The target is an antirestriction protein, or possibly one domain of it: MHQNINTSEAIRLLKEDNYANWSWSGAQALVEYIEDLESSEDIRIEFDEVAFRCDFSEYSSALEAAQDYGFIPEDDEDEDDVESSAIAYLEDKTTVIKFEGGVIIQQF

The starting binder is a nanobody, numbered sequentially along its chain: QVQLQESGGGLVQPGGSLRLSCAASGDISKALENGWYRQSPGKQRELVATILKYGLTMHVYSVKGRFTISRENAKNAWYLQMNSLKPEDTGVYYCHAKWTPRGDSWGQGTQVTVSS

Predicted structure:
């Protein structure tokens, strides 16, 4: 069943999901991504917090996310270069939502 | 390379129903998205509905409440149940898969015609 919820309500509902560990900034980034997708594609996405946490995961960095999927960082690269390489690795494979404080990826 | 084959299209009266099926020649567990697109005469191909790997569904506004996308990973297939069909739903319907790593597969299309 479709629920008509505003941005603030959607963020709050995600944060209240005890089975997910969405940060406030991560929940905001996910909701804004979904709303942008709805607008740009003229689609309707039913709010379903279980579906959201099953398809998307938040990480504190792209490196952390990429390592779960087999990325091996190069020795001697500085932190910014490794993070950029991890982002490229993930973007080749899935949806990556970047925000201040971390990334959210579509699980793959 | 996974190949996709649509079935279930046809001619139906307004208010009727059809169920489209997409059969994949291989494992769809690697799909990031499985979807349905349609193309009406003189228009560009447009998204109708899509389902993400773990079940998030998306439907265009014009079909929400009338069409339902679903997927059966064990059968390497996904479906579009189309109810309350209208003449404006007429078009060629294509199934689509978006893979990881990046790539897309498309079916050849199946005609759906809604007419009195």
């Amino acid at each position: 069943m479709h629920q008509n919820i505003n941005t603030s309500e959607a963020i709050r509902l995600l944060k209240e999901d005890n089975y997910a560990n969405w940060s406030w900034s991560g929940a905001q980034a996910l909701v804004e991504y979904i709303e942008d997708l709805e607008s740009s594609e003229d689609i309707r996405i039913e709010f379903d917090e279980v579906a959201f946490r099953c398809d998307f995961s938040e990480y504190s960095s792209a490196l952390e996310a990429a390592q779960d999927y087999g990325f091996i960082p190069e020795d001697d690269e500085d932190e910014d270069d490794v993070e950029s390489s991890a982002i490229a690795y993930l973007e080749d494979k899935t949806t990556v939502i970047k925000f201040e404080g971390g990334v959210i990826i579509q699980q793959f | 390379q996974v190949q996709l084959q649509e079935s279930g299209g046809g001619l139906v009266q307004p208010g009727g129903s059809l169920r489209l099926s997409c059969a994949a020649s291989g494992d769809i567990s690697k799909a990031l998205e499985n979807g349905w697109y349609r193309q009406s005469p003189g228009k560009q191909r447009e998204l109708v509905a899509t389902i993400l790997k773990y079940g998030l569904t998306m439907h265009v506004y014009s079909v929400k409440g009338r069409f339902t996308i679903s997927r059966e990973n064990a059968k390497n297939a996904w479906y579009l149940q189309m109810n309350s069909l209208k003449p404006e739903d007429t078009g060629v319907y294509y199934c689509h898969a978006k893979w990881t790593p990046r790539g897309d597969s498309w079916g050849q299309g199946t005609q759906v015609t809604v007419s009195s």

All structures and outcomes here are computed, and none rests on a measured affinity.

What does L52I do to the starting design? Leu52, in the binder's CDR2, packs against the target's Asp55 and Phe56. Predicted binding is greatly reduced, so the starting design remains the template for further mutation. The variant has no reliable bound structure. Isoleucine branches closer to the backbone than leucine and may fit this spot poorly.

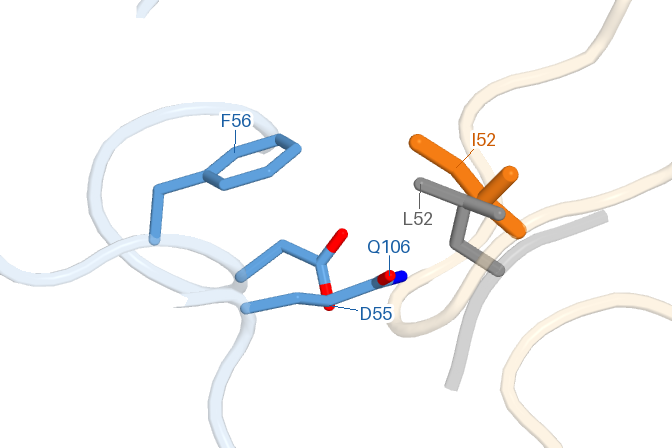
L52I beside the target's Asp55, Phe56 and Gln106, with the old side chain gray, the new one orange and target residues blue. Throughout, dashed lines are the polar contacts of just the one model drawn; the text follows the consensus of the predictions, so the two can differ.

How does R102I fare? Arg102, in CDR3, hydrogen-bonds to the backbone of the target's Glu91, rests on Asp92 and pairs with it backbone to backbone. Computed binding goes up, and this variant becomes the template. Ile102 gives up the Glu91 bond but keeps the backbone pairing and packs across Asp92, Lys93 and Thr94, while the binder's Leu47 gains contact with the target's Ile43. Broader nonpolar packing seems to outweigh the lost bond.

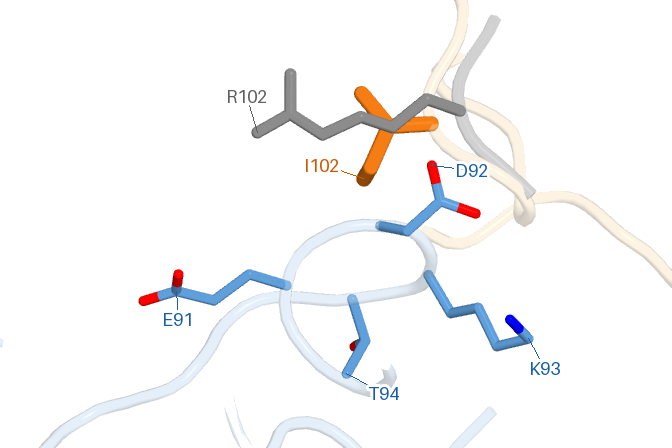
R102I with the target's Glu91, Asp92, Lys93 and Thr94.

What follows from Y54R? Tyr54, in CDR2, lies against the target's Cys54, Asp55 and Gln107, and its backbone hydrogen-bonds to Asp55. The mutation is expected to reduce affinity and is dropped. Arg54 retains the Cys54 and Asp55 contacts and hydrogen-bonds to Gln107, so the contacts alone do not explain the decline.

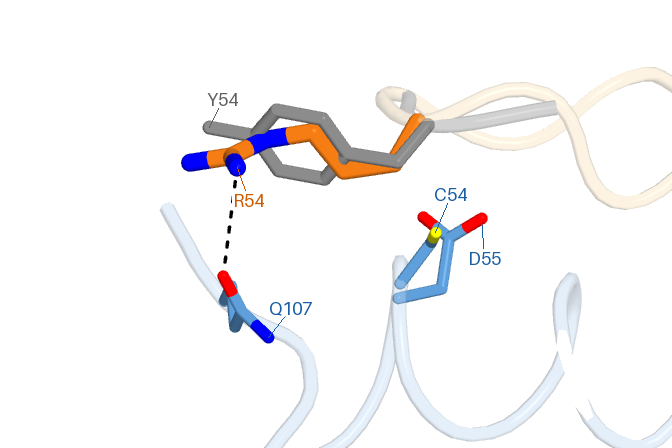
Y54R with the target's Cys54, Asp55 and Gln107.

What is the effect of L56V? The binder's Leu56, in CDR2, packs on the target's Ala51 and Phe52 and makes a backbone hydrogen bond to Asp55. Predicted binding is improved, and Val56 joins Ile102 in the template. Valine keeps those contacts and also packs on Asp55, while neighbouring Thr57 gains a backbone pairing with the target's Glu46. The binder's Leu47 and Tyr54 let go of Ile43 and Gln107, respectively. The shorter side chain may let CDR2 settle closer to the target.

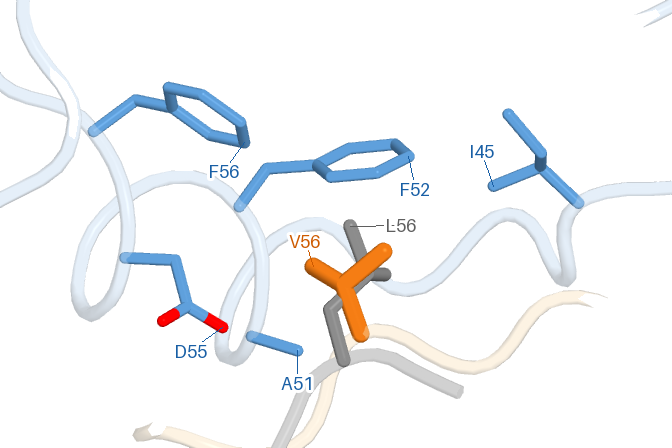
L56V among the target's Ile45, Ala51, Phe52, Asp55 and Phe56.

How does H59R compare with the template? His59, in CDR2, pairs backbone to backbone with the target's Arg44. Predicted binding is essentially unchanged, and histidine stays. Arg59 makes the same pairing, although the binder's Lys64 loses a salt bridge to the target's Glu46. A contact made through the backbone probably depends little on the side chain.

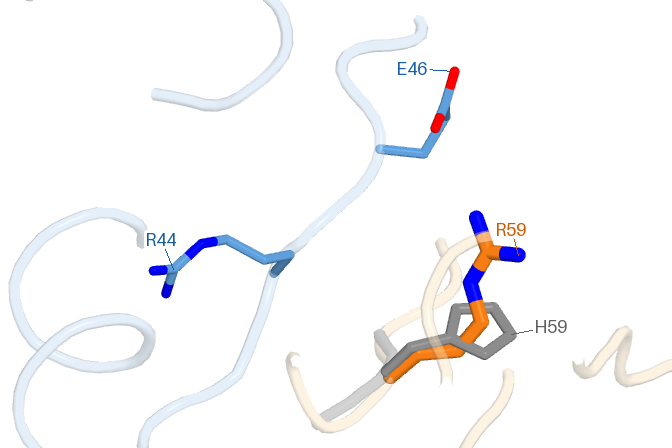
H59R near the target's Arg44 and Glu46.

And H59M, at the same residue whose backbone pairs with the target's Arg44? Computed binding holds about level, so the template stands. Met59 preserves the pairing. The Lys64 salt bridge disappears again, as does a backbone bond between the binder's Tyr61 and the target's Asp42, suggesting that these framework contacts contribute little.

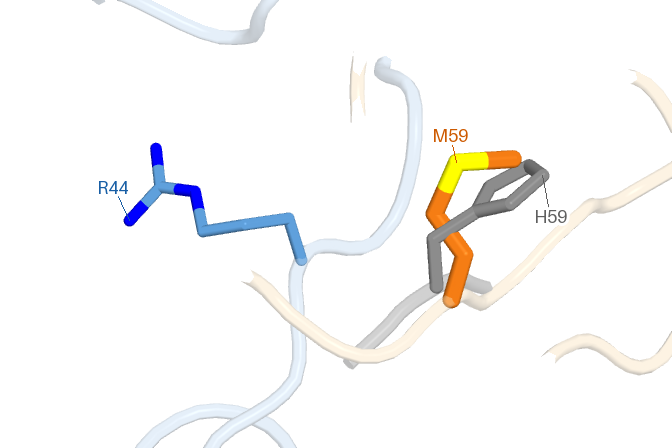
H59M next to the target's Arg44.

What happens with Y54G? The binder's Tyr54 now packs on the target's Cys54 and Asp55, with its backbone bonded to Asp55. This mutation is expected to enhance affinity and is carried into the template. Gly54 keeps only the backbone bond, and the adjacent Lys53 gains packing on the target's Phe108. Glycine can adopt backbone angles that strain other residues, so it may help the loop curl around Asp55.

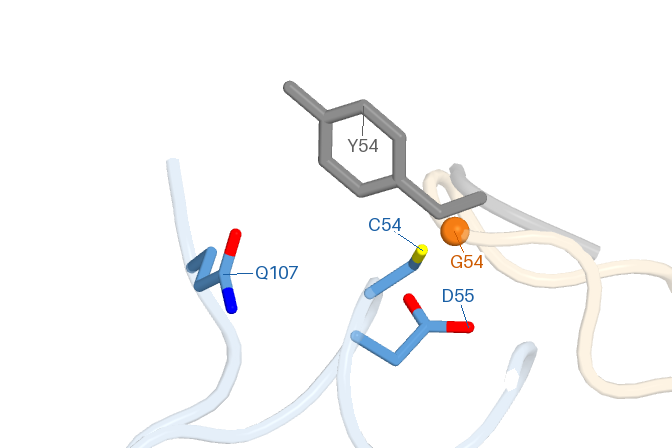
Y54G with the target's Cys54, Asp55 and Gln107.

Where does G54H lead? The binder's Gly54 engages the target solely through its backbone bond to Asp55. Computed binding goes down sharply, and glycine is retained. His54 keeps that bond, packs on the target's Cys54 and Asp55, and adds hydrogen bonds to both, while Lys53 loses Phe108. The added contacts do not account for the result, but loop shape may matter more here than anything a side chain supplies.

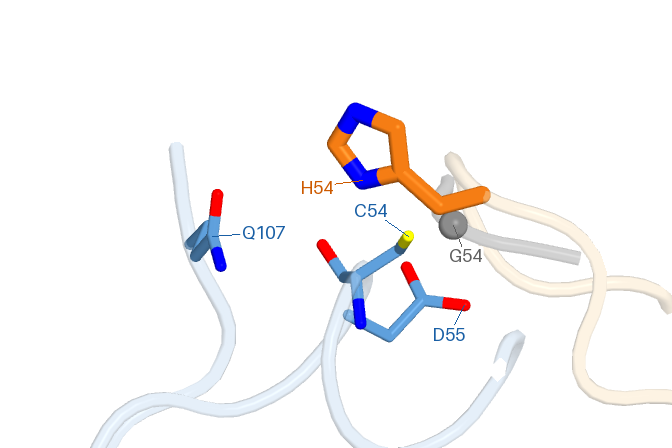
G54H with the target's Cys54, Asp55 and Gln107.

What does T100E do? Thr100, in CDR3, hydrogen-bonds to the backbone of the target's Lys93 and packs on Phe108. Predicted binding is reduced, leaving the template as it is. Glu100 makes no lasting contact, and the binder's Leu32 loses its hold on the target's Thr94 and Gln106. Glutamate cannot ordinarily donate a hydrogen bond as threonine's hydroxyl does, and its charge probably suits this acidic target poorly.

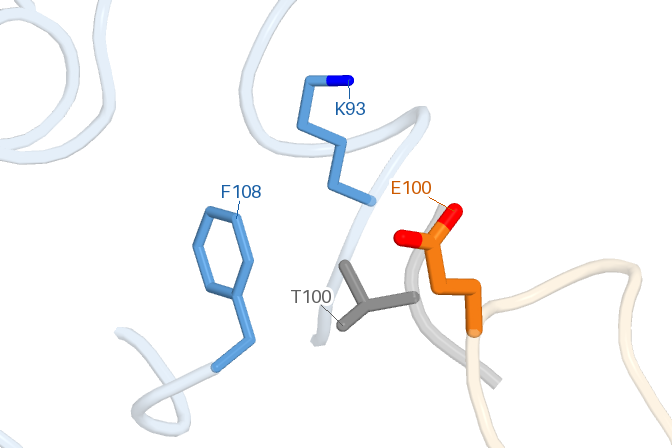
T100E near the target's Lys93 and Phe108.

How does G54R turn out? It replaces the CDR2 glycine whose backbone bonds to the target's Asp55. A large loss of affinity is expected, and the variant is set aside. No dependable pose emerges. With tyrosine, histidine and arginine all trailing glycine, the loop appears to work best without a side chain here.

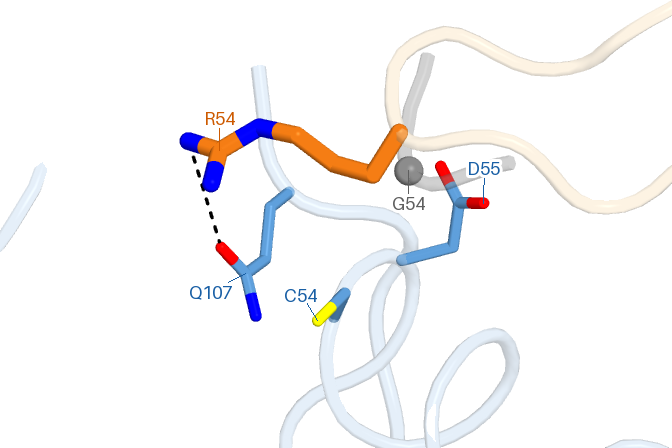
G54R with the target's Cys54, Asp55 and Gln107.

What does H59M do now that the template carries Gly54? His59 still pairs with the backbone of the target's Arg44. Predicted binding is about the same, and the mutation is not kept. Met59 maintains the pairing, again pointing to a backbone role. Lys53 loses the target's Phe108 at no evident cost, so that contact is unlikely to explain the benefit of Gly54.

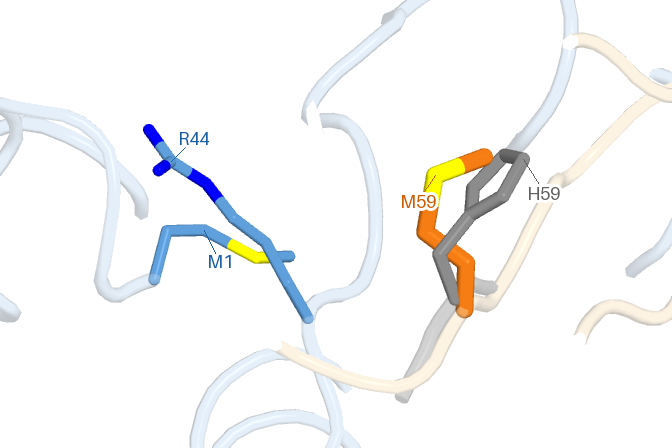
H59M with the target's Met1 and Arg44.

How does L52I behave in this template? The binder's Leu52 still rests on the target's Asp55 and Phe56. Computed binding goes down steeply, so leucine stays. Once again the complex cannot be modelled with confidence. The same result in two backgrounds suggests a real shape requirement, since the two side chains are equal in size and similarly hydrophobic.

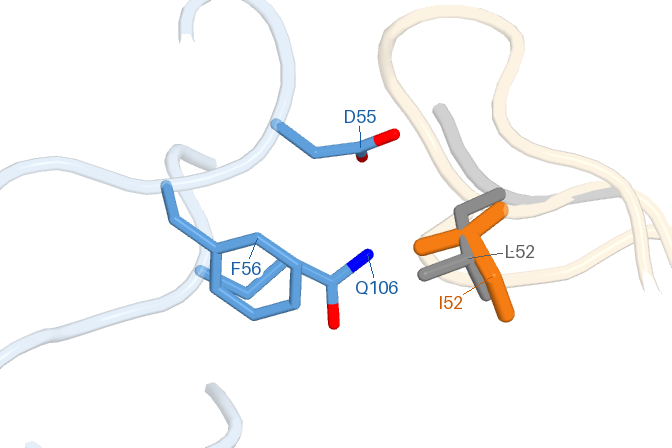
L52I, with the variant laid onto the earlier design's pose, beside the target's Asp55, Phe56 and Gln106.

What comes of T57Y? Thr57, in CDR2, pairs backbone to backbone with the target's Glu46. Little change in affinity is expected, and the template keeps threonine. Tyr57 retains the pairing and packs on Glu46, while His59 gains packing on Arg44 and a hydrogen bond to Glu46. Lys53 loses Phe108, and Tyr61 loses its backbone bond to Asp42. These shifts may cancel, or simply matter less than the preserved pairing.

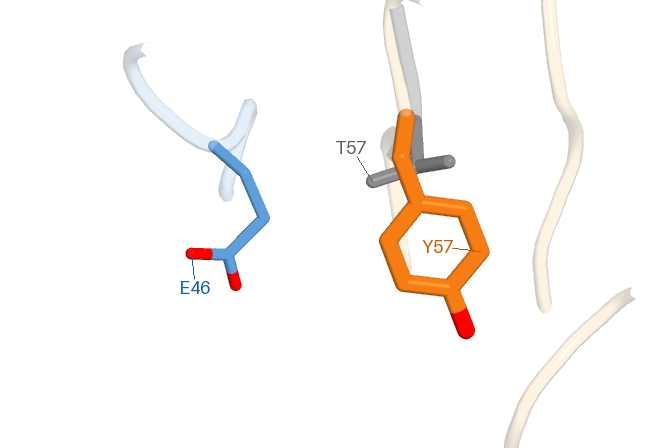
T57Y beside the target's Glu46.

What about G55K? The binder's Gly55, in CDR2, makes a backbone hydrogen bond to the target's Asp55. Predicted binding is greatly reduced, and the mutation is discarded. The variant has no trustworthy bound arrangement. Although lysine could in principle pair with aspartate, any side chain here may crowd the target or distort the loop.

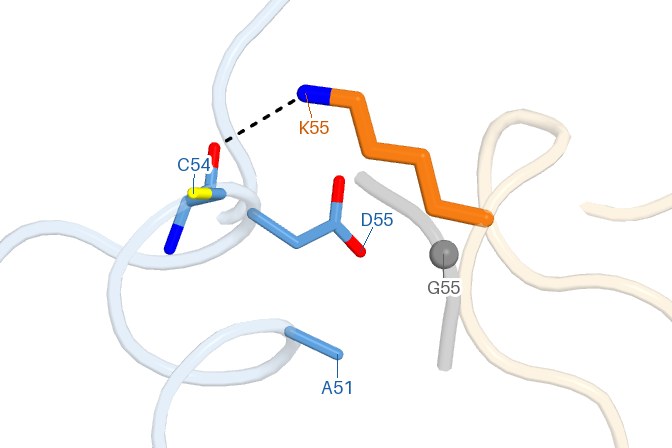
G55K with the target's Ala51, Cys54 and Asp55.

How does L52F fare? It puts an aromatic ring where the binder's Leu52 meets the target's Asp55 and Phe56. Computed binding goes down, though less than with isoleucine, and the template is unaltered. Phe52 keeps both contacts and reaches Gln106, while Lys53 loses Phe108. Like leucine, phenylalanine is unbranched at its first side-chain carbon, which may preserve the pose even if the ring fits less well.

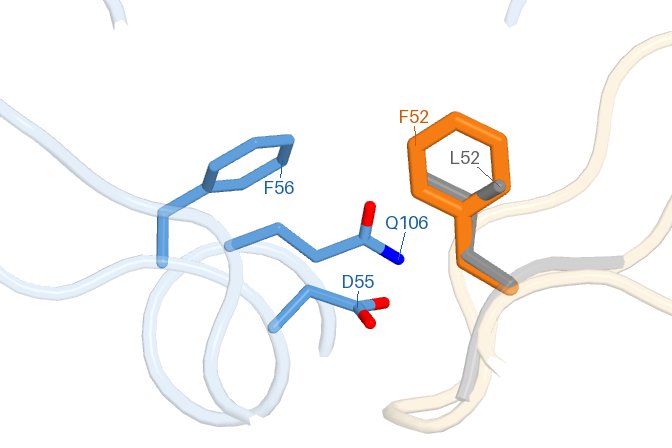
L52F with the target's Asp55, Phe56 and Gln106.

What is the result of L32F? Leu32, in CDR1, packs on the target's Thr94, Gln106 and Phe108 and makes a backbone hydrogen bond to Gln106. The mutation is expected to reduce affinity substantially and is not adopted. Phe32 touches only Phe108. The binder's Glu33 gains a bond to Gln106, but Thr100 and Ile102 lose their bonds to Lys93 and Asp92, and Lys53 loses Phe108. The larger ring probably wedges nearby CDR3 away from the target.

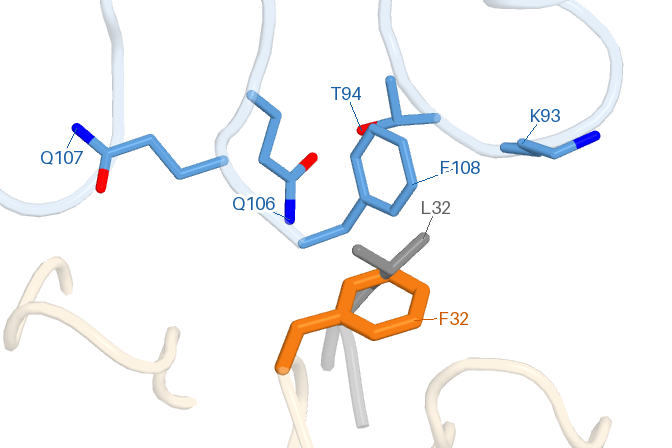
L32F among the target's Lys93, Thr94, Gln106, Gln107 and Phe108.

What does P101Y do? Pro101, in CDR3, only grazes the target's Asp92 and Lys93. Predicted binding is reduced, so proline remains. Tyr101 and Thr100 both gain packing on Lys93, but Leu32 stops packing on Thr94 and Gln106, and Lys53 leaves Phe108. Proline's rigidity may hold CDR3 in a shape that lets Leu32 sit properly.

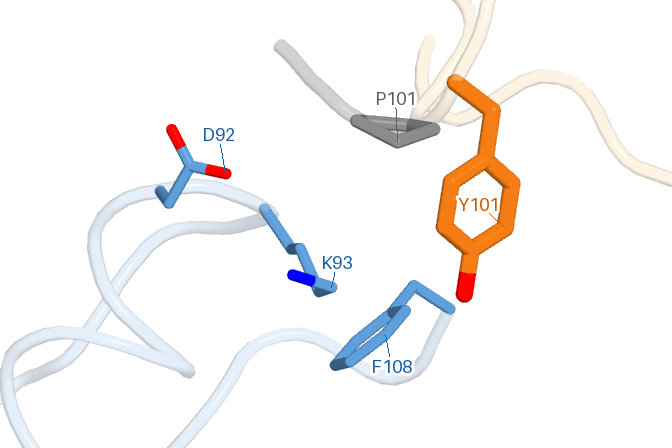
P101Y near the target's Asp92, Lys93 and Phe108.

The best design combines R102I, L56V and Y54G. Its interface is modelled with confidence, and its predicted binding is greatly improved over the start.

Its sequence is: QVQLQESGGGLVQPGGSLRLSCAASGDISKALENGWYRQSPGKQRELVATILKGGVTMHVYSVKGRFTISRENAKNAWYLQMNSLKPEDTGVYYCHAKWTPIGDSWGQGTQVTVSS

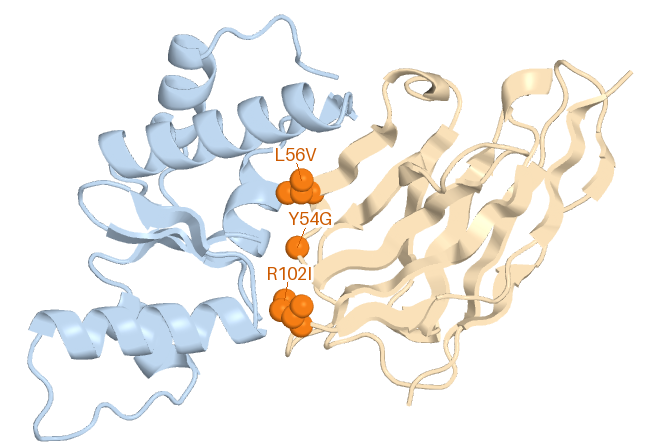
The whole final complex, with the target pale blue, the binder pale orange and the side chains that differ from the start as orange spheres.

For this target, the predictions favor a compact CDR2 loop in which the backbone of binder residues 53 to 56 hydrogen-bonds to the target's Asp55. That loop does best with glycine at 54 and 55, leucine at 52 against the target's Phe56, and a small hydrophobic valine at 56 against the target's Ala51 and Phe52. Binder positions 57 and 59 pair with the target's backbone at Glu46 and Arg44 and tolerate the substitutions tried. Between them, Met58 packs on the target's Ile43 and Ile45, though its role is untested.

On the target patch formed by Asp92, Lys93, Thr94, Gln106 and Phe108, the predictions favor leucine at binder position 32, a small hydrogen-bonding threonine at 100, proline at 101 and nonpolar isoleucine at 102. They argue against bulky side chains at 54 and 55, isoleucine at 52, glutamate at 100, and aromatic rings at 32, 52 or 101. Extra contacts seem to help only when the loops keep their fit.